The target was a DUF3221 domain-containing protein from Bacillus, possibly just one domain of it: MRKIGILVLAFFAFISGCNDKEENKIKTPKMQNLVGFILFKDDKSAVFLEGKHAPEKEDFELSQDRLIRKYKNHVVILGLSQIENKEDLVAGKKMKVWFNTLKESDPPKATIKKFNWL

The starting design was a 92-residue minibinder: DVLEFEVLDEDDGGLEVRLKVRIERIGRNRYNLLVLARAYNPRTGEENNYELPRKGASRDEILRYLRKVARRHPQLAHALEAVMEIARQLPQ

A model of the two together, with the target as the first chain:
Amino acid sequence: MRKIGILVLAFFAFISGCNDKEENKIKTPKMQNLVGFILFKDDKSAVFLEGKHAPEKEDFELSQDRLIRKYKNHVVILGLSQIENKEDLVAGKKMKVWFNTLKESDPPKATIKKFNWL
Amino acid sequence: DVLEFEVLDEDDGGLEVRLKVRIERIGRNRYNLLVLARAYNPRTGEENNYELPRKGASRDEILRYLRKVARRHPQLAHALEAVMEIARQLPQ
């Protein structure tokens, strides 16, 4: 059974909108993640191939545009601005990355908060 | 000339979907779409957030985009159908 409710838009040029904040403890939701491999990176971003199977040797020679054509929406652009240890990122090694939001651009994008090797 | 609304949806498993939708008309049959989507599973605590942007799009391009996103993220599909229903009424 599905329930759907459409709330009326609050088309409001606010003057103030502050709510008193009294909540001191809220259980934090689990952050979403992807498993895959970095193909290449620069200081700001990395090209990430989502999937359990390692990239082919030829994939490391392909341009971003060619990778997107080959792998479609399994290519994700990772933003690296929020991680301190981005110099430790290694191409071709299986990893898990965590992020808050997936941006459904072409290709999809996510600014990662952390990563671990698998 | 801005249309803003929210969609609240819950599926059979208790998955909670919330869409915050903004559609700005920037010309004849030209719109900027932004949908901020949250899918939250209270049983597991898992949360998936999505940003669904389209800039300078026609009404039909918005509809095609939303159908593509619904196919890629089936948990959003029912809620996105409500957005598509509203988007069909946009002037061309």

Nothing was tested at the bench, and every structure and effect on binding here is a model's prediction.

Round 1 tried T44D+E47Y+E51D+H78D, and the variant was predicted to bind worse. Binder position 47, on strand 5, still leaned on the target's P29 but lost its backbone hydrogen bond to K30. D51 kept its backbone bonds to the target's L102 and E104, while D78 traded packing against the target's I4 for a salt bridge to R2. The lost backbone bond may have mattered, though no change was isolated. The starting design remained the parent sequence.

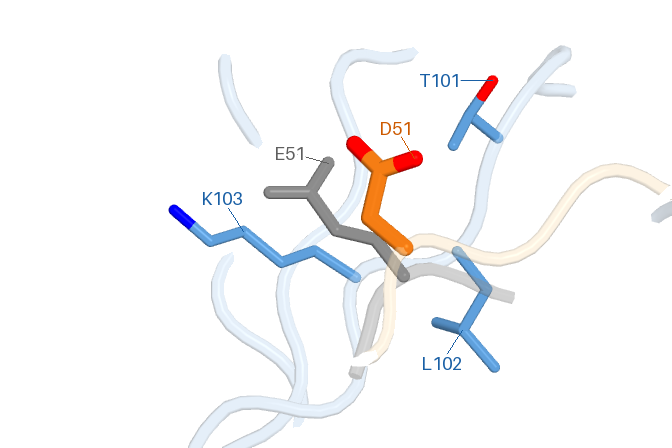
E51D beside the target's T101, L102 and K103, with the old side chain gray, the new one orange and target residues blue. Dashes in these pictures mark polar contacts in a single prediction; the description keeps to bonds found in a majority of the models.

Round 2 brought N48K+Y50F+K68R, and the computed verdict was a gain. On strand 5, K48 still rested against the target's Q32, and F50 against L102. Dropping tyrosine's hydroxyl may suit a greasy leucine neighbor, but the contacts showed no clear advantage, and position 68 even lost its salt bridge to the target's D106. All three changes went into the parent sequence.

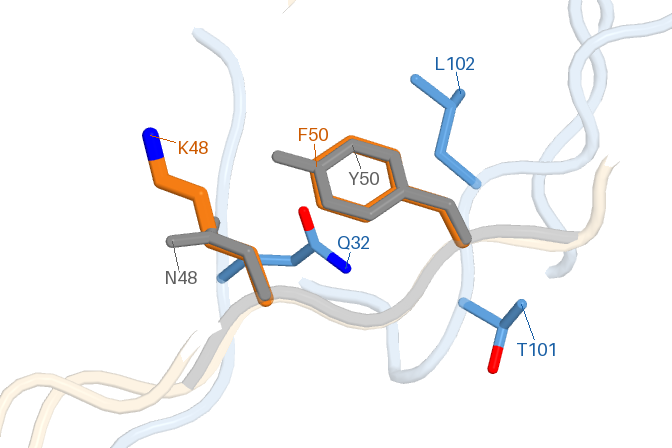
Y50F and N48K with the target's Q32, T101 and L102.

Round 3 was E46V alone, with no predicted difference in binding. The binder shifted on the target, but valine only grazed the target's K30, as glutamate had. The negative charge apparently added little despite the nearby lysine. The change was not kept.

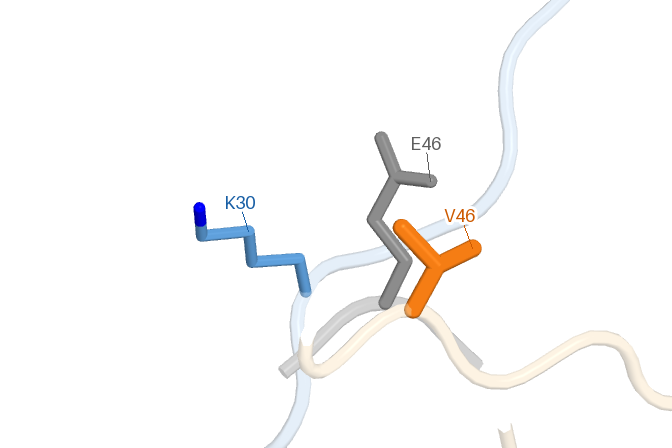
E46V next to the target's K30.

In round 4, N49T was a probable impairment. The binder's N49, in the middle of strand 5, had hydrogen-bonded to the target's Q32, N100 and L102 and packed against T101. Threonine kept those bonds and made another to T101, yet the pose moved and the binder's E47 lost its backbone bond to K30. A shorter, branched side chain may have disturbed how the strand lay. N49 stayed.

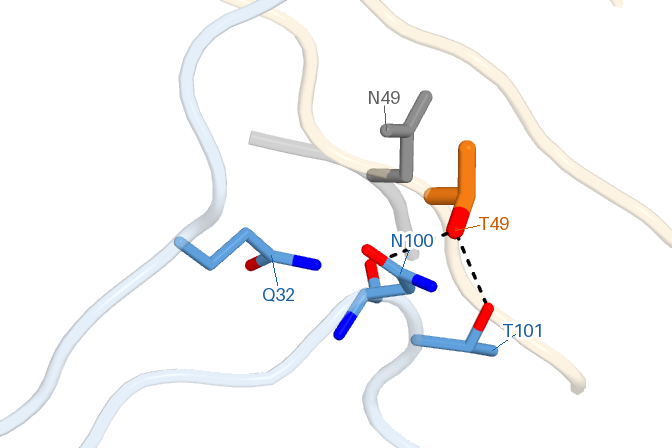
N49T among the target's Q32, N100 and T101.

Round 5 combined F50M+P53F+Y65I+A82V, which was expected to bind less well. As the pose shifted, binder position 50 moved from the target's L102 to E104, and position 53 let go of K103. On helix 1, isoleucine had no hydroxyl to replace Y65's hydrogen bond to the target's E104 backbone. V82 made no lasting contact. Any of these losses could have contributed, and the set was dropped.

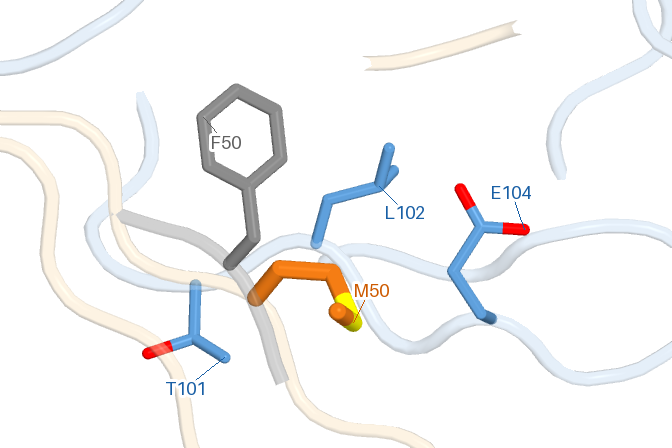
F50M with the target's T101, L102 and E104.

For round 6, E4V+K20R+E46V+L66F, the prediction was a gain. The binder's V46 now packed against the target's K30, and its R54 and R68 both formed salt bridges to D106. V4 only skimmed the target, while R20 and F66 had no stable contact with it. Since E46V alone had been neutral, the benefit probably needed at least one other change, perhaps acting through the binder's fold. All four joined the parent sequence.

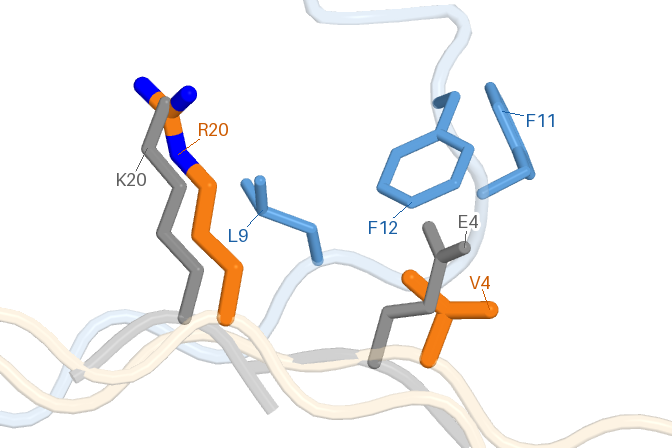
E4V and K20R, shown with the target's L9, F11 and F12.

Round 7, E10D+N49Q+L52R+A82V, came with a large predicted loss. No reliable binding pose emerged, leaving only the old contacts as clues. The binder's E10 had paired with the target's K3 backbone, N49 had bonded to several target residues, and L52 had lain against E104. A longer amide at 49 or a bulky charge at 52 could have unsettled strand 5. The parent sequence stood.

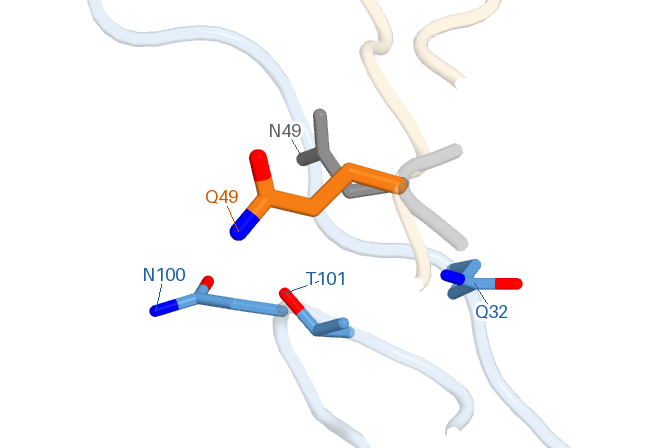
N49Q laid onto the parent sequence's pose, near the target's Q32, N100 and T101.

In round 8, E6M+V7T+Y40M+V46W was a probable severe impairment, again without a trustworthy pose. Of these binder positions, only V46 had made a firm contact, with the target's K30. Tryptophan may have been too large there, or the other changes may have weakened the binder's own sheet. None was kept.

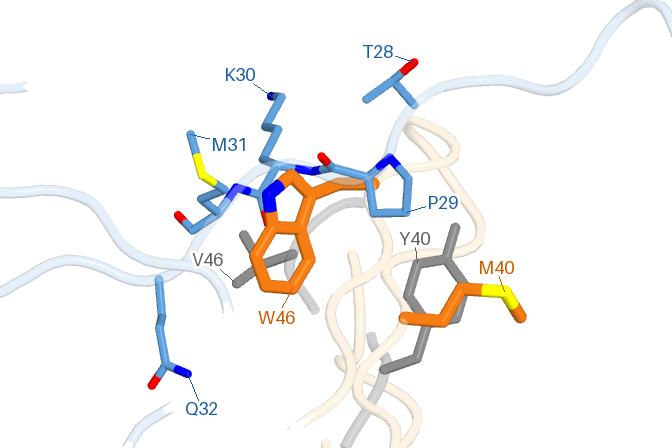
V46W and Y40M overlaid on the parent sequence's pose, beside target residues T28 to Q32.

Round 9 tried D9E+E10D+G45F, and binding was predicted to be far worse. The variant could not be placed with confidence. In the parent sequence, D9 had formed a salt bridge to the target's R2, while E10 and G45 had made backbone bonds to K3 and K30. Phenylalanine may have crowded the start of strand 5, though E10D, shared with round 7, was also a suspect. The set was discarded.

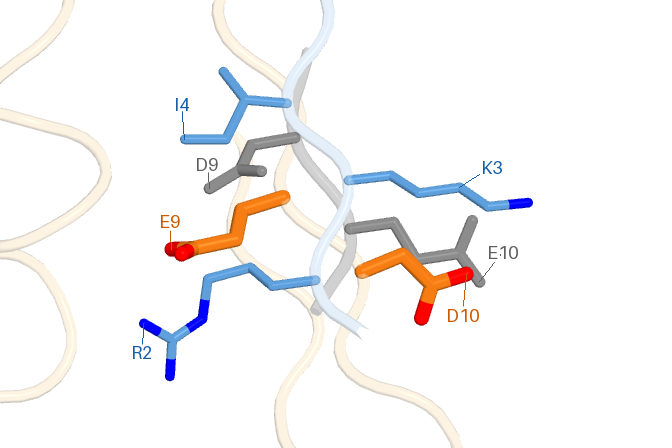
D9E and E10D with the target's R2, K3 and I4.

Round 10 brought D11K+F50A+E51M+H73R, and the computed verdict was a heavy loss, with no dependable pose. Alanine removed the ring that had covered the target's L102. The binder's E51 had packed against K103, and its H73 had hydrogen-bonded to E104. K11 also put a positive charge near the target's R2. With so many plausible causes, none could be singled out, and the parent sequence stayed.

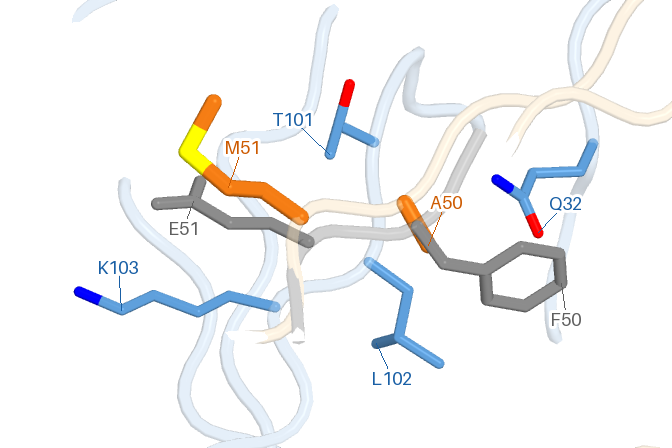
E51M and F50A placed on the parent sequence's pose, with the target's Q32, T101, L102 and K103.

Round 11, D12P+G45P+E47I+F50L, produced a steep drop in predicted binding and no convincing complex. The binder's D12 had held the target's M1, and both G45 and E47 had made backbone bonds to K30. Proline has no backbone NH and restricts the chain's shape, so it plausibly disrupted that pairing. These changes were left behind.

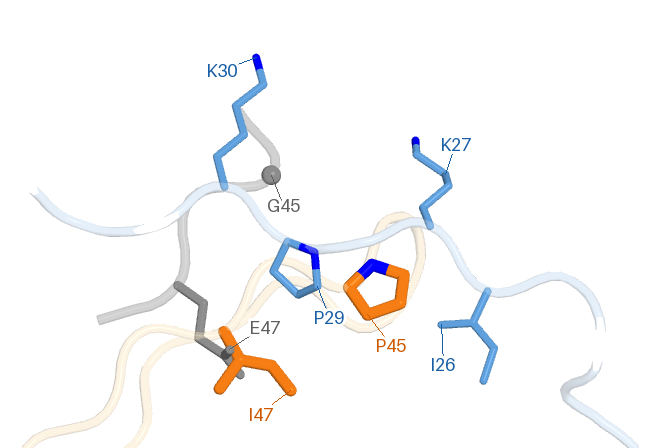
E47I and G45P superimposed on the parent sequence's pose, near the target's I26, K27, P29 and K30.

In round 12, L8I+D9V+G45E+F50W was a probable wash. The pose shifted, and binder positions 8, 9 and 12 lost their bonds to the target's G5, R2 and M1. Meanwhile, E45 kept the backbone bond to K30 and added a salt bridge to the target's K27, and W50 still packed on L102. So position 45 did not require glycine, and the target's N-terminal contacts were either minor or compensated for. Nothing was carried forward.

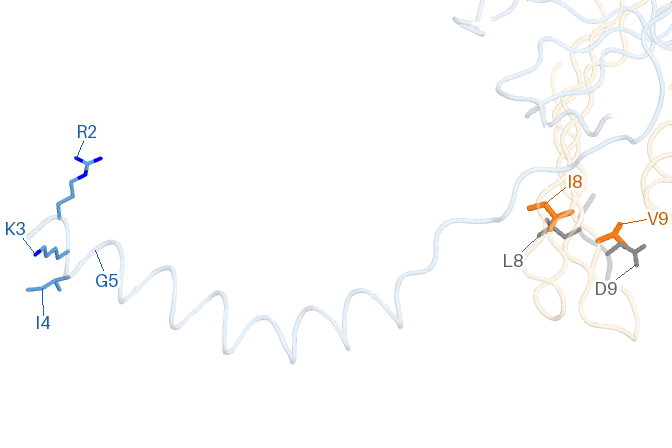
L8I and D9V alongside the target's R2, K3, I4 and G5.

Round 13 tried E47Q+Y65L+R68Q, which was predicted to bind worse. The binder's Q47 preserved the contacts with the target's P29 and K30. On helix 1, however, L65 lost the hydrogen bond to the target's E104 backbone and Q68 lost the salt bridge to D106. New contacts from the binder's R54 and V69 to E104 apparently did not make up for them. The parent sequence was retained.

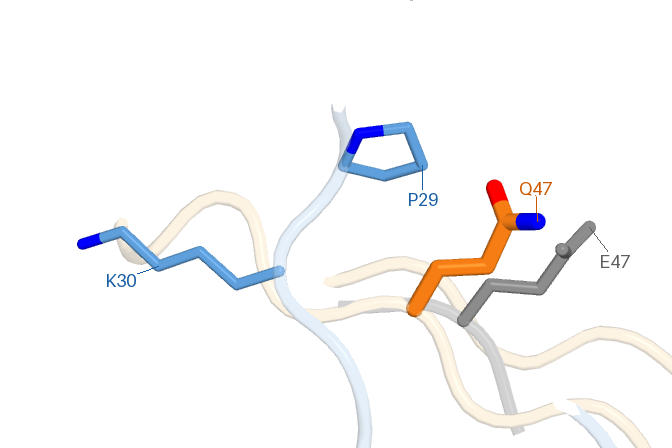
E47Q with the target's P29 and K30.

For round 14, F50Y+Q75D+H78R+A82K, the computed verdict was neutral. Y50 packed against the target's L102 as phenylalanine had. The pose moved, helix 2 lost its hold on the target's R2 and I4, and the bonds to G5 and M1 went too. This again suggested that the target's N-terminus mattered little, and it cautioned against crediting Y50F for round 2. The changes were not adopted.

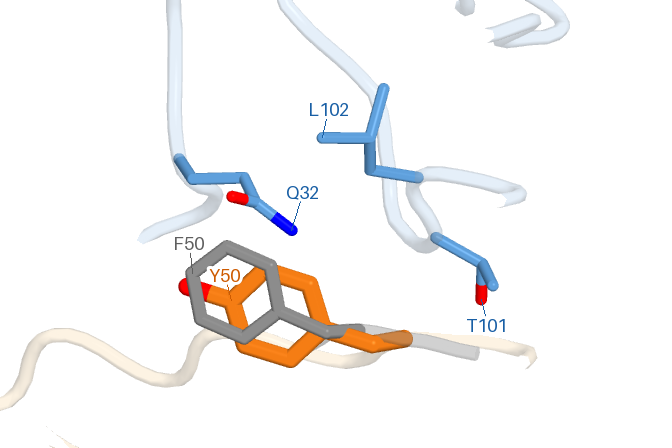
F50Y beside the target's Q32, T101 and L102.

Round 15 shortened one side chain with E6D, to no real predicted effect. This binder loop residue only brushed the target around L7, before and after. The binder's D12 lost its hydrogen bond to the target's M1 at no evident cost. E6 stayed.

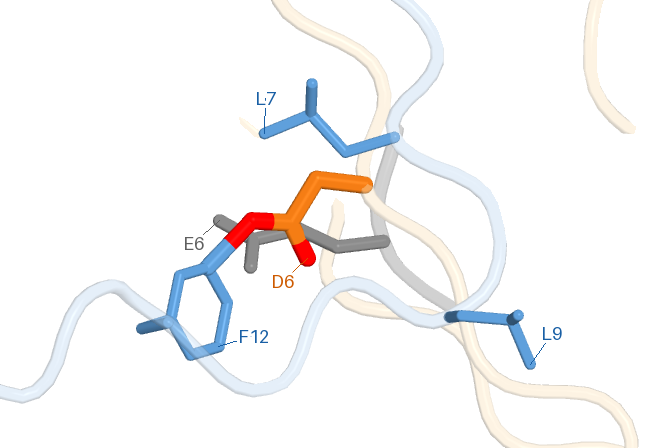
E6D near the target's L7, L9 and F12.

In round 16, V7F+E47F+K48P was a probable major impairment, with no credible pose. The binder's V7 had made no steady contact, but E47 had paired with the target's K30 and K48 had rested on Q32. Proline at 48 could have distorted strand 5 right beside N49, though the two new phenylalanines might also have contributed. The set was dropped.

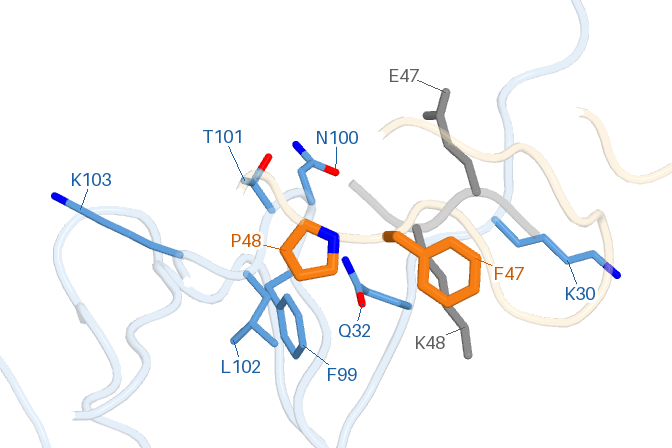
E47F and K48P laid onto the parent sequence's pose, with the target's K30, Q32 and F99 to K103.

Round 17 tried E16L, and binding was expected to be about the same. Neither side chain at this strand 3 position engaged the target, and the bond from the binder's D12 to the target's M1 again vanished without apparent penalty. The parent sequence kept E16.

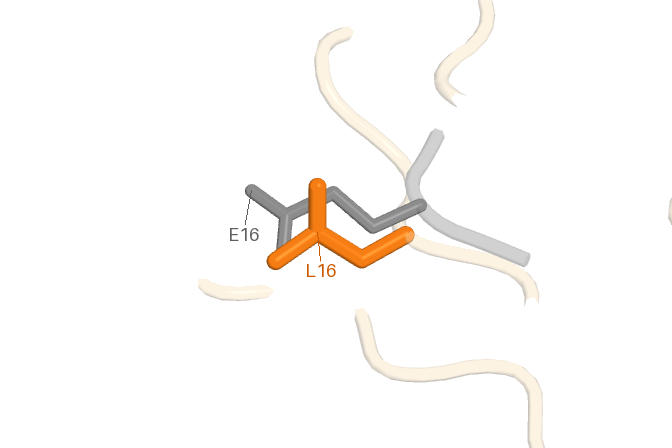
E16L, with no target residue close enough to draw.

Round 18 was V21P, and the computed verdict was a gain. Position 21, also on strand 3, had no lasting target contact in either form. Elsewhere, the binder's E51 gained packing against the target's T101, and its R72 against E104. Proline may have subtly reshaped the sheet, but the contacts did not establish how. V21P entered the parent sequence.

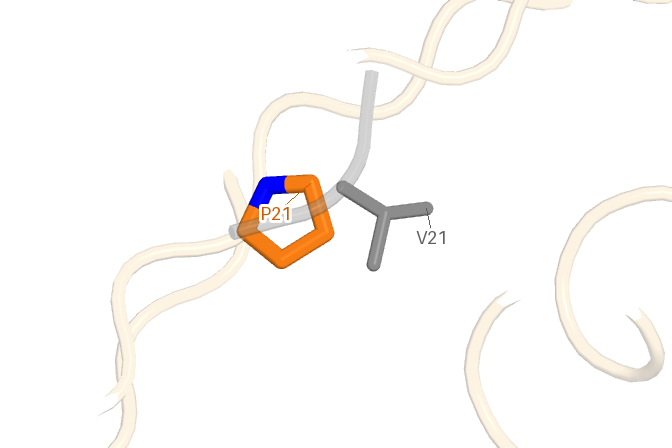
V21P, with no target residue near enough to be shown.

Round 19, V46E+K48N+R68K, restored three starting residues and brought a predicted loss. The binder's E46 only grazed the target's K30 where valine had packed, while N48 still met Q32 and K68 still bridged to D106. The binder's R72 also lost its hydrogen bond to the target's N73 backbone. The three earlier changes seemed useful as a group, and they stayed.

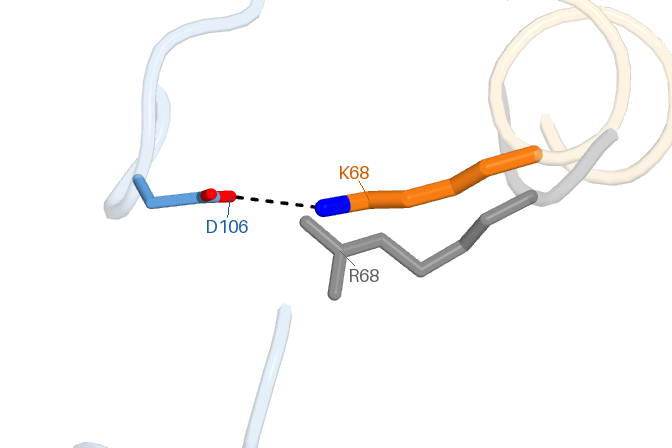
R68K with the target's D106.

The best design overall came from round 18 and carried E4V+K20R+V21P+E46V+N48K+Y50F+L66F+K68R. It had a confidently modelled interface and was predicted to bind far better than the start.

Its sequence was: DVLVFEVLDEDDGGLEVRLRPRIERIGRNRYNLLVLARAYNPRTGVEKNFELPRKGASRDEILRYFRRVARRHPQLAHALEAVMEIARQLPQ

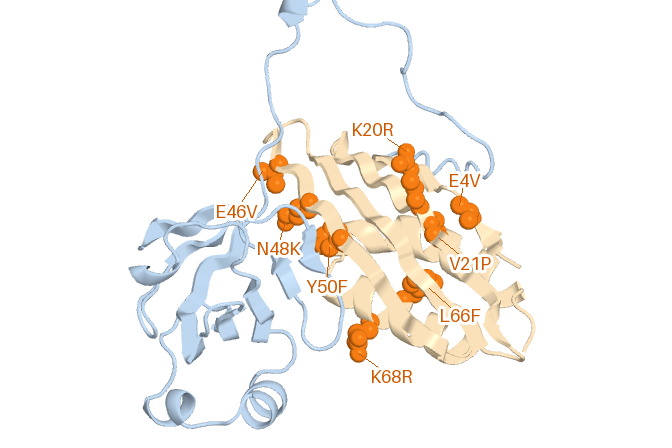
The whole final complex, with the target pale blue, the binder pale orange and side chains that differ from the start as orange spheres.

For this target, the predictions favored an intact binder strand 5, with the backbones of positions 45 and 47 bonded to the target's K30, 49 to L102, and 51 to L102 and E104. Asparagine was preferred over threonine at 49. An aromatic ring suited position 50 against the target's L102, with phenylalanine, tyrosine and tryptophan all appearing workable. V46 and K48, resting on the target's K30 and Q32, were favored in combination with other changes, and L52 and P53 packed against E104 and K103.

The target's acidic E104 and D106 appeared to want hydrogen-bond donors and positive charge. The binder's Y65, R72 and H73 addressed E104, while R54 and R68 bridged to D106. Away from the interface, proline at 21 helped in the model, whereas contacts with the target's N-terminus looked largely dispensable.

The predictions argued against prolines at 45 or 48, small or non-aromatic residues at 50, aromatic residues at 47, aliphatic replacements for Y65, and E10D. Each of those appeared only alongside other changes, so they remained cautions, with no individual cost established.